# Side-chain changes in a minibinder against biogenesis of lysosome-related organelles complex 1 subunit 5

The target is a Solitalea protein annotated as biogenesis of lysosome-related organelles complex 1 subunit 5, and the sequence used may be a single domain of it.

Target sequence: MNGTKQATDLHDEIAEWKNMVSLVRDELKGFNNSLQEVAKKSTSNDVKPFIEHFQNQFIRQNEVSDELFHDLKQVDKAVKLKAEGVEESEVDHLIENDQAALRDRTDSYQRIFNELKSEYNNFLTKHKN

The binder is a helical miniprotein of 83 residues.

Starting design: MSLAEELYERARRIRREVEADGGDRYEVKMAFLRYLVERFGLDEEEARRLRRPALAAMVNLFMGPEEFERRAFRELAAAIEAR

Predicted complex (target, then binder):
């Protein structure tokens, strides 16, 4: 129960975190589409620096998304080994250490994205064209 | 076909192949970097300088839209030609 249930619980949590990353990726794709429309319609030199700023921020957030998603996948492989009966002490140690760090990274990732989303929505409101 | 078009189409092919094998976006990006090193015979310094624009181009490929994707690959092609 203990080690196998802990591994099963972490697998479920990782699945939730991967789903959250996928949702952020979908929103970033939508933001980039809307930013293209702003760039097509705007002739203002005052707006161009903001367009470049958000393009760079969306790129950066996607880089972090790819790294986080990959690391979640690698830890989930270790979780599967645990469920298959690999030596418990080594697997438990890796899982416990990685779980806390991954939760912190996932929380920070989501917070930073929400801040970027808020900043971008404010920009769209101020530059309705 | 221009260099930018060659790179763009090859990056799309690499993405399709890696994802079909269950690879993630990180693995797609690494495969594309390996292709660049082999295709252009990049030494270590050149590969280091080109890594940033190459990764940026791949992120644009993932996000779209197509015009941003093509622009990023034109920028990568220019960086390769200037190496």
């Amino acid at each position: 129960m203990n080690g196998t249930k802990q591994a099963t619980d972490l697998h479920d949590e990782i699945a939730e975190w991967k789903n959250m990353v996928s949702l952020v990726r979908d929103e970033l794709k939508g933001f980039n589409n809307s930013l293209q429309e702003v760039a097509k319609k705007s002739t203002s030199n005052d707006v161009k620096p903001f367009i470049e700023h958000f393009q760079n921020q969306f790129i950066r957030q996607n880089e972090v998304s790819d790294e986080l998603f990959h690391d979640l996948k690698q830890v989930d492989k270790a979780v599967k080994l645990k469920a298959e009966g690999v030596e418990e002490s080594e697997v438990d140690h890796l899982i416990e250490n990685d779980q806390a760090a991954l939760r912190d990274r996932t929380d920070s990732y989501q917070r930073i994205f929400n801040e970027l989303k808020s900043e971008y929505n404010n920009f769209l409101t101020k530059h309705k064209n | 076909m221009s260099l930018a078009e060659e790179l763009y189409e090859r990056a799309r092919r690499i993405r399709r192949e890696v994802e079909a094998d269950g690879g993630d976006r990180y693995e797609v990006k690494m495969a594309f970097l390996r292709y660049l090193v082999e295709r252009f015979g990049l030494d270590e310094e050149e590969a280091r300088r080109l890594r940033r624009p190459a990764l940026a181009a791949m992120v644009n490929l993932f996000m779209g839209p197509e015009e941003f994707e093509r622009r990023a690959f034109r920028e990568l092609a220019a960086a390769i030609e200037a190496r």

The site lies on two helical stretches of the target, R25 to K40 and I51 to K73. One end is rich in charged side chains, including D66, E67 and K73 around H70. The rest mixes hydrophobic residues such as F58 and I59 with the amides N32, Q36, Q55 and N62. In the starting design, binder residues 24 to 29 face the charged end, while helix 3, the following loop and helix 4 cover the remainder.

All structures and outcomes described here are computed, and none comes from an experiment. Each variant carries one change and is compared with the parent, meaning the best design up to that point. Changes always refer to binder residues.

## Helices 1 and 2

R15K, in helix 1, leaves the calculated standing essentially unchanged, and the parent is retained. Neither arginine nor lysine makes a steady contact with the target, and the positive charge is conserved. Elsewhere, binder Y26 picks up target E67 and binder P65 loses target N32, with no net effect.

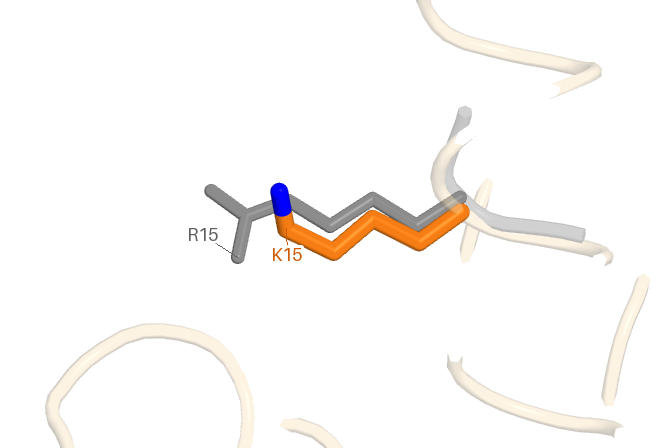
R15K, with no target residue near enough to draw; in the close-ups the old side chain is gray, the new one orange and target residues blue. The close-ups each come from a single predicted structure, whose polar contacts are dashed; the discussion ignores those that don't recur across predictions.

Y26E, in helix 2, is strongly disfavored by the calculation. The parent's tyrosine packs against target H70, whereas the glutamate variant cannot be placed on the target with confidence. The change removes an aromatic ring and brings a negative charge toward target E63, D66 and E67. Either could be responsible, and this variant alone does not separate them.

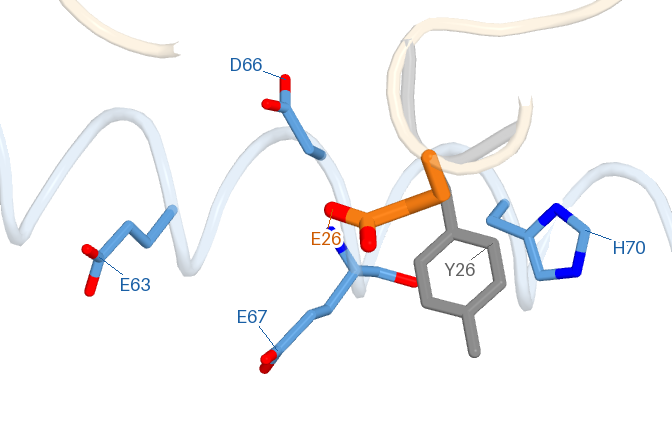
Y26E laid onto the parent's pose, with target E63, D66, E67 and H70.

The calculation favors Y8V, in helix 1, and this variant becomes the parent. Position 8 has no steady target contact with either side chain. Binder Y26 now also packs on target E67, and binder M63 reaches target L28. The smaller residue may alter how the binder's helices settle together, but the contacts at the interface do not establish a cause.

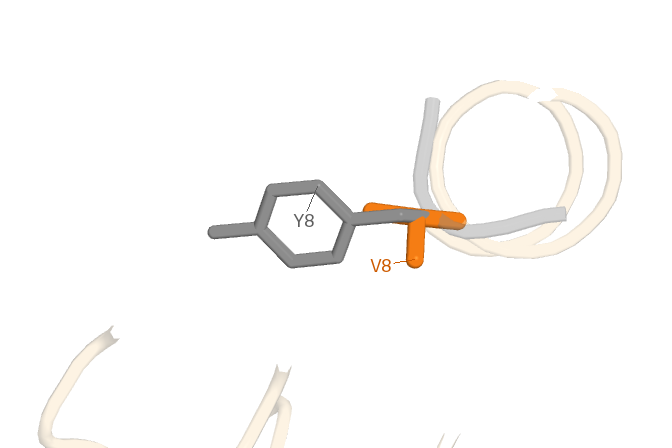
Y8V, with no target residue close enough to be drawn.

## The end of helix 3 and the adjoining loop

P65A, in the loop between helices 3 and 4, is favored and is carried forward alongside Y8V. Proline packs on target N32 and Q36, while alanine keeps only Q36. The backbone of binder E66 and E67 now hydrogen-bonds to target Q36, and binder R25 forms a hydrogen bond to target N62. In exchange, binder G64 gives up its backbone hydrogen bond to target N32, and binder M63 leaves target L28. Removing the proline ring plausibly lets the start of helix 4 present its backbone to the glutamine.

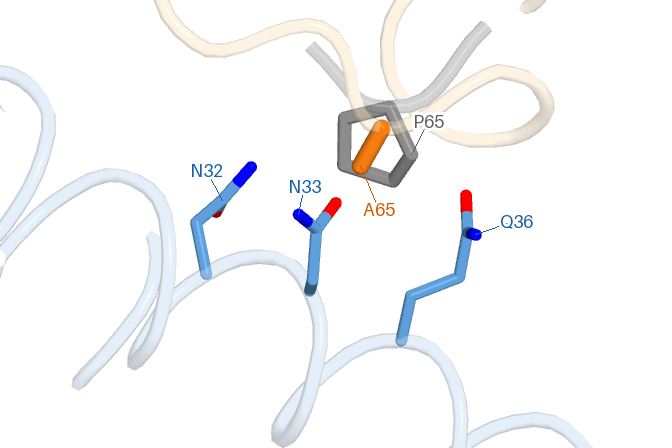
P65A beside target N32, N33 and Q36.

M63I, at the end of helix 3, is heavily disfavored. Methionine packs on target N32, F58 and N62, and isoleucine retains the asparagines but no longer meets F58. Binder A65 gains contact with target N32, while the hydrogen bond from binder R25 to target N62 disappears. A shorter side chain that branches close to the backbone seems poorly shaped for a space that flexible methionine can enter.

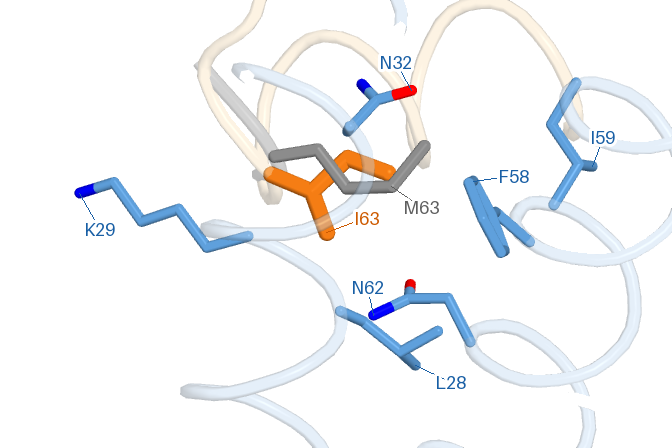
M63I among target L28, K29, N32, F58, I59 and N62.

The calculation disfavors G64D, in the loop. Glycine only grazes target N33, whereas aspartate packs on target K29 and forms a salt bridge with it. However, binder A65 loses its packing on target Q36. Glycine allows backbone angles that are costly for most other residues, so the loop may have to distort to accept aspartate, at a price the new charge pair does not repay.

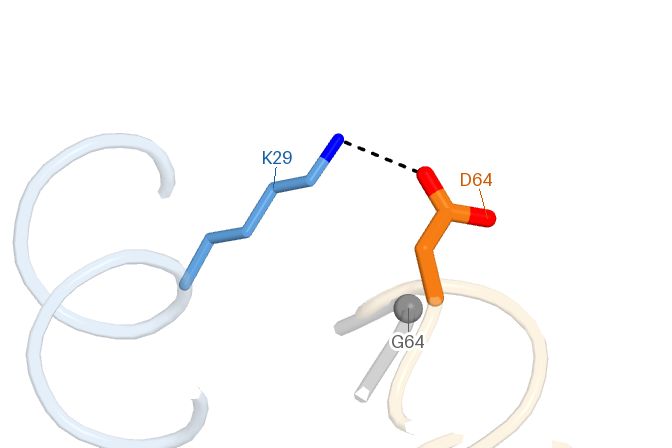
G64D next to target K29.

## Helix 2 and the contacts of helices 3 and 4

E27D, in helix 2, is neither favored nor disfavored, so the parent stays. Glutamate packs on target H70 and forms a salt bridge with target K73, while the shorter aspartate only brushes them. Farther away, binder A56 gains packing on target I59, binder N60 hydrogen-bonds to target Q55, and binder R71 trades its hydrogen bond to Q55 for a salt bridge with target E52. These gains may offset the loss, or the direct salt bridge may simply be dispensable.

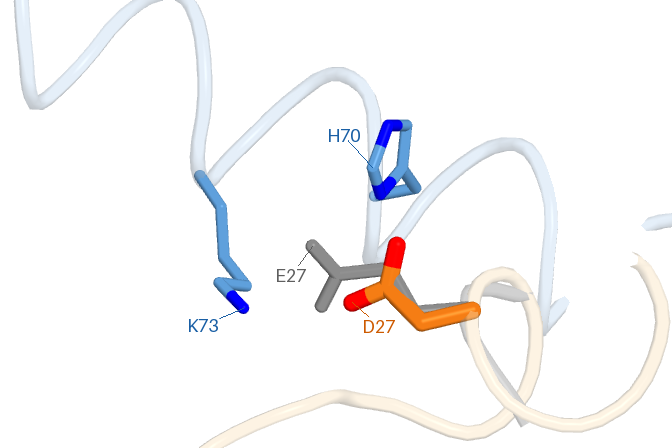
E27D with target H70 and K73.

With Y26L, the variant is sharply disfavored. The tyrosine's packing on target H70 again gives way to a complex with no reliable arrangement. Leucine is hydrophobic and uncharged, so charge repulsion cannot be the whole explanation at this position. The size, flat ring or hydroxyl of tyrosine appears to matter.

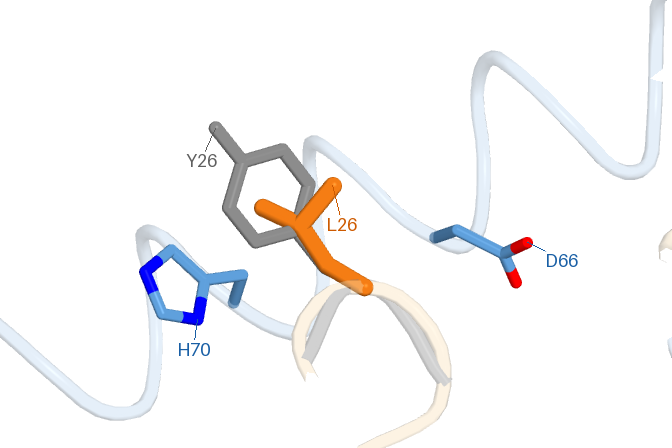
Y26L superposed on the parent's pose, with target D66 and H70.

R71H, in helix 4, makes no appreciable difference to the calculation and is not adopted. Arginine hydrogen-bonds to target Q55 in this parent, and histidine has no steady target contact. That hydrogen bond therefore seems to contribute little, as is common for a long, mobile side chain that can interact with water instead.

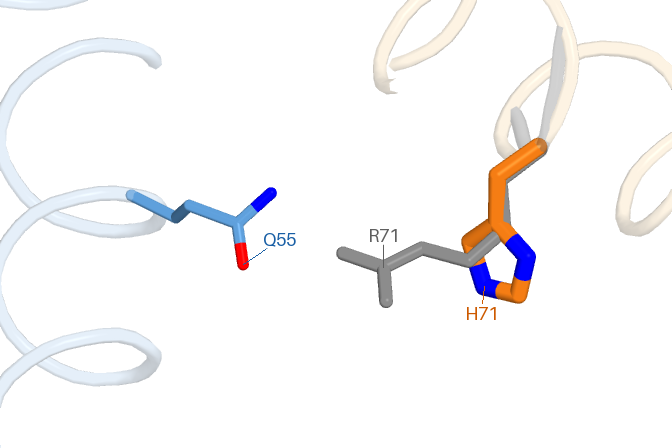
R71H near target Q55.

The calculation strongly disfavors Y26T. Tyrosine rests on target H70, but with threonine no binding mode is predicted with confidence. Threonine offers a hydroxyl on a much shorter, branched side chain that is also less suited to a helix. Acidic, aliphatic and small polar replacements all fare alike, which suggests that the shared loss of the large aromatic ring is the main cause.

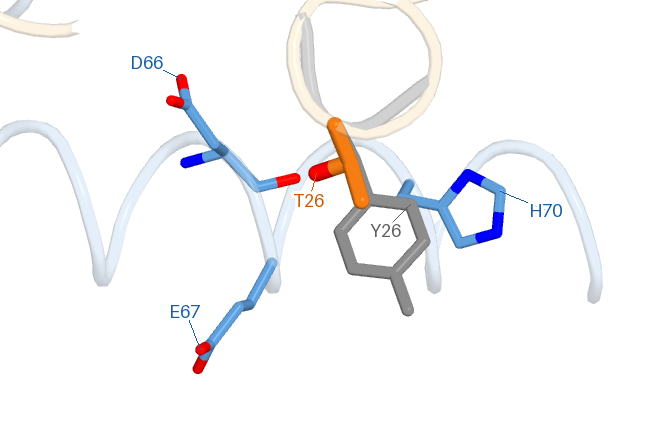
Y26T placed on the parent's pose, with target D66, E67 and H70.

M63L is disfavored, though less severely than M63I. Leucine keeps the methionine's contacts with target N32 and F58 and adds L28, but it loses N62. Isoleucine, by comparison, keeps N62 and loses F58. Only methionine touches both, so its unbranched length probably fits this part of the target better than either branched side chain of similar volume.

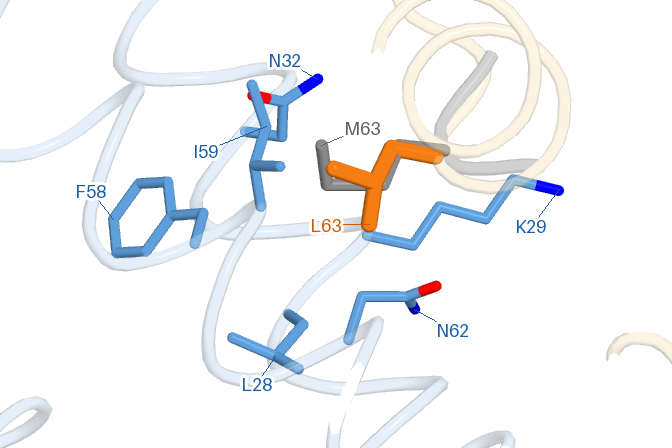
M63L surrounded by target L28, K29, N32, F58, I59 and N62.

## The acidic patch and its flanks

K29I, in helix 2, is favored by the calculation and joins Y8V and P65A in the parent. Lysine packs on target D66 and forms a salt bridge with it, whereas isoleucine makes only glancing contact. The gains appear elsewhere: binder L55 packs on target E63, binder N60 hydrogen-bonds to target Q55, and binder F68 extends to target I51. Binder R71 loses its hydrogen bond to Q55. One reading is that isoleucine lets the binder seat a little differently, improving the fit of helices 3 and 4 by more than the salt bridge is worth.

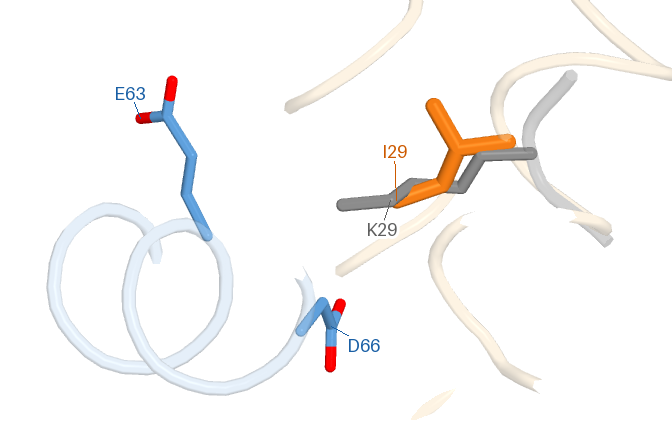
K29I opposite target E63 and D66.

E27D, repeated on this new parent, again comes out about level and is not kept. As before, the glutamate's packing on target H70 and salt bridge with target K73 dwindle to marginal contact. This time the backbone of binder G22 hydrogen-bonds to target K73, and binder F68 loses target I51. The same outcome with different accompanying shifts suggests that position 27 does tolerate a shorter acid.

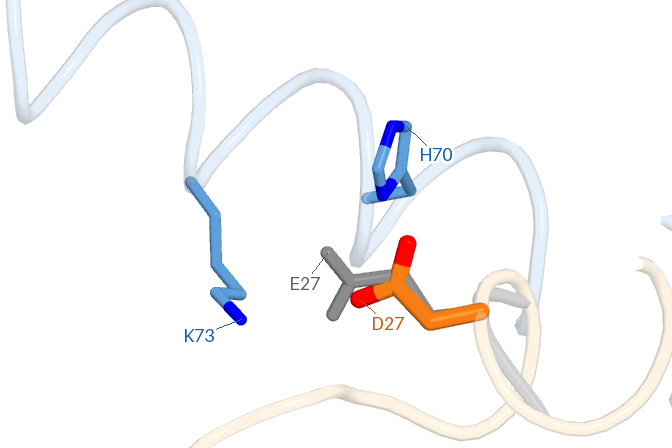
E27D in the K29I-containing parent, with target H70 and K73.

## Helix 4, the loop and neighboring positions

The calculation is indifferent to R71Y, and the parent is unchanged. Arginine now forms a salt bridge with target E52, while tyrosine finds no steady partner. The hydrogen bond between binder N60 and target Q55 is also lost, as is the packing of binder F68 on target I51. Together with R71H, this implies that position 71 is permissive and that these particular contacts carry little weight.

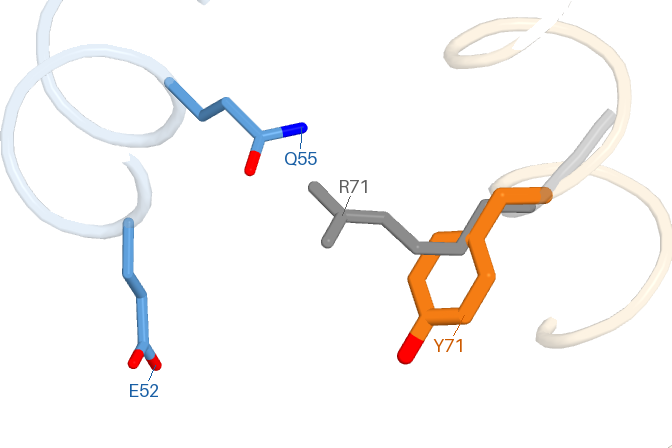
R71Y near target E52 and Q55.

A65D, in the loop, is disfavored by a wide margin. Aspartate still packs on target Q36, as alanine does, but contacts fail across the interface. Binder R25 loses its hydrogen bond to target N62, binder N60 loses its bond to target Q55, and binder M63 comes away from target F58. A carboxylate is costly to shield from water and has no positive partner among its contacts here, so it may push the loop out of its preferred position.

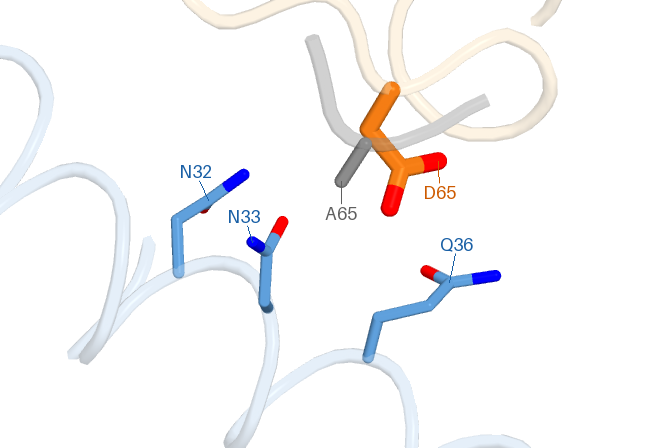
A65D beside target N32, N33 and Q36.

F68L, in helix 4, is strongly disfavored by the calculation. Phenylalanine packs across target N32, L35, Q36, A39, I51 and Q55, and its backbone hydrogen-bonds to Q36. Leucine does little more than skim N32 and Q55. Binder R25 also loses its hydrogen bond to target N62 and its salt bridge with target D66, and binder N60 lets go of target Q55. The ring appears to be an anchor that spans both target helices and holds distant contacts in register.

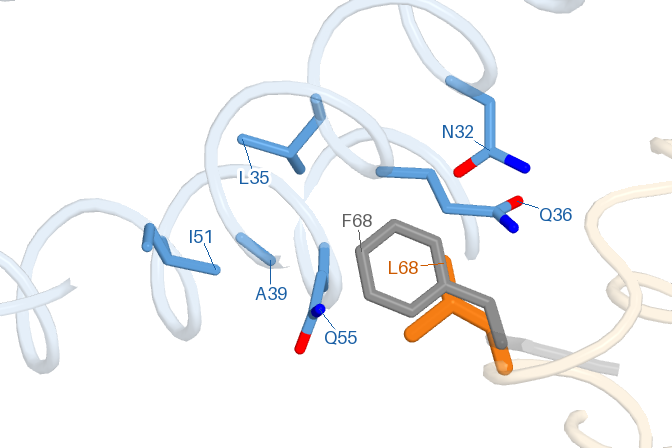
F68L against target N32, L35, Q36, A39, I51 and Q55.

L55V, in helix 3, has no clear effect on the calculation and is not carried forward. Leucine and valine both pack on target E63. The smaller hydrophobic side chain evidently suffices for this contact, in contrast to the strict shape preference at position 63.

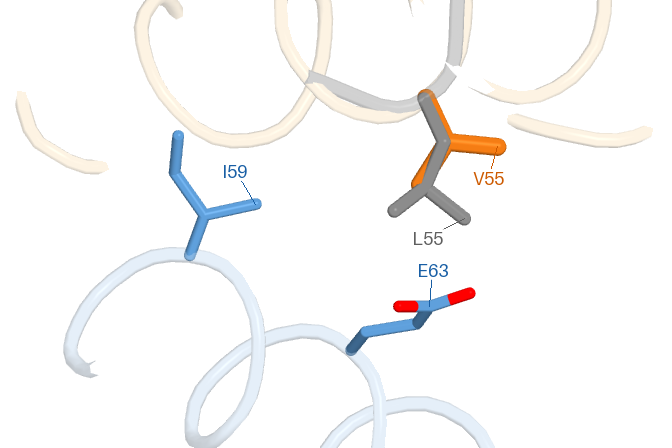
L55V with target I59 and E63.

The calculation heavily disfavors E27Q, in helix 2. Glutamate packs on target H70 and pairs with target K73, but glutamine makes no steady contact, and the binder adopts a different pose. Glutamine preserves the length and removes the charge, whereas the tolerated aspartate does the reverse. Negative charge near target K73 thus seems more important than a close salt bridge.

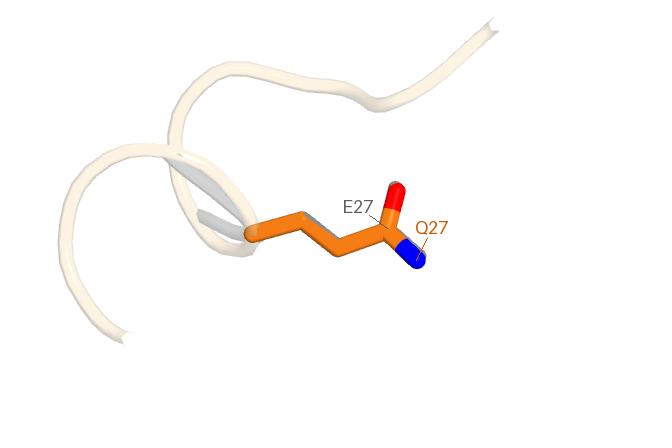
E27Q with the parent binder laid onto the new pose, where no target residue is near enough to draw.

## The assembled interface

The best design overall combines Y8V, P65A and K29I. The calculation strongly favors it over the starting design and predicts its interface with confidence, although whether it actually binds is unknown.

Final design: MSLAEELVERARRIRREVEADGGDRYEVIMAFLRYLVERFGLDEEEARRLRRPALAAMVNLFMGAEEFERRAFRELAAAIEAR

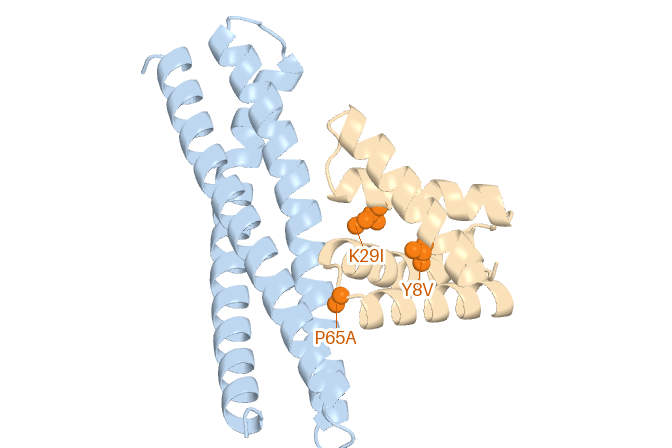
The whole final complex, with the target in pale blue, the binder in pale orange and the side chains that differ from the start as orange spheres.

The predictions favor a binder that holds both ends of the site with aromatic rings. Binder Y26 lies against target E67 and H70, and binder F68 fills the surface formed by target N32, L35, Q36, A39, I51 and Q55. Between them, position 63 prefers methionine, which reaches both target F58 and N62. Position 27 needs a negative charge near target K73, supplied by either glutamate or aspartate. Binder D24, R25 and V59 also contact the target throughout the start and finish of the series, but their importance is untested.

The predictions also favor small, uncharged loop residues, with glycine at 64 and alanine at 65, an arrangement in which the backbone of helix 4 hydrogen-bonds to target Q36. Isoleucine is preferred to lysine at 29, and valine to tyrosine at 8, away from the interface. Positions 15, 55 and 71 accept the replacements tried. The changes to avoid are smaller, non-aromatic side chains at 26 or 68, branched ones at 63, aspartate at 64 or 65, and loss of the charge at 27. On this modelled surface, a salt bridge is not in itself a reason to keep or introduce a residue, particularly when it comes at the expense of neighboring packing.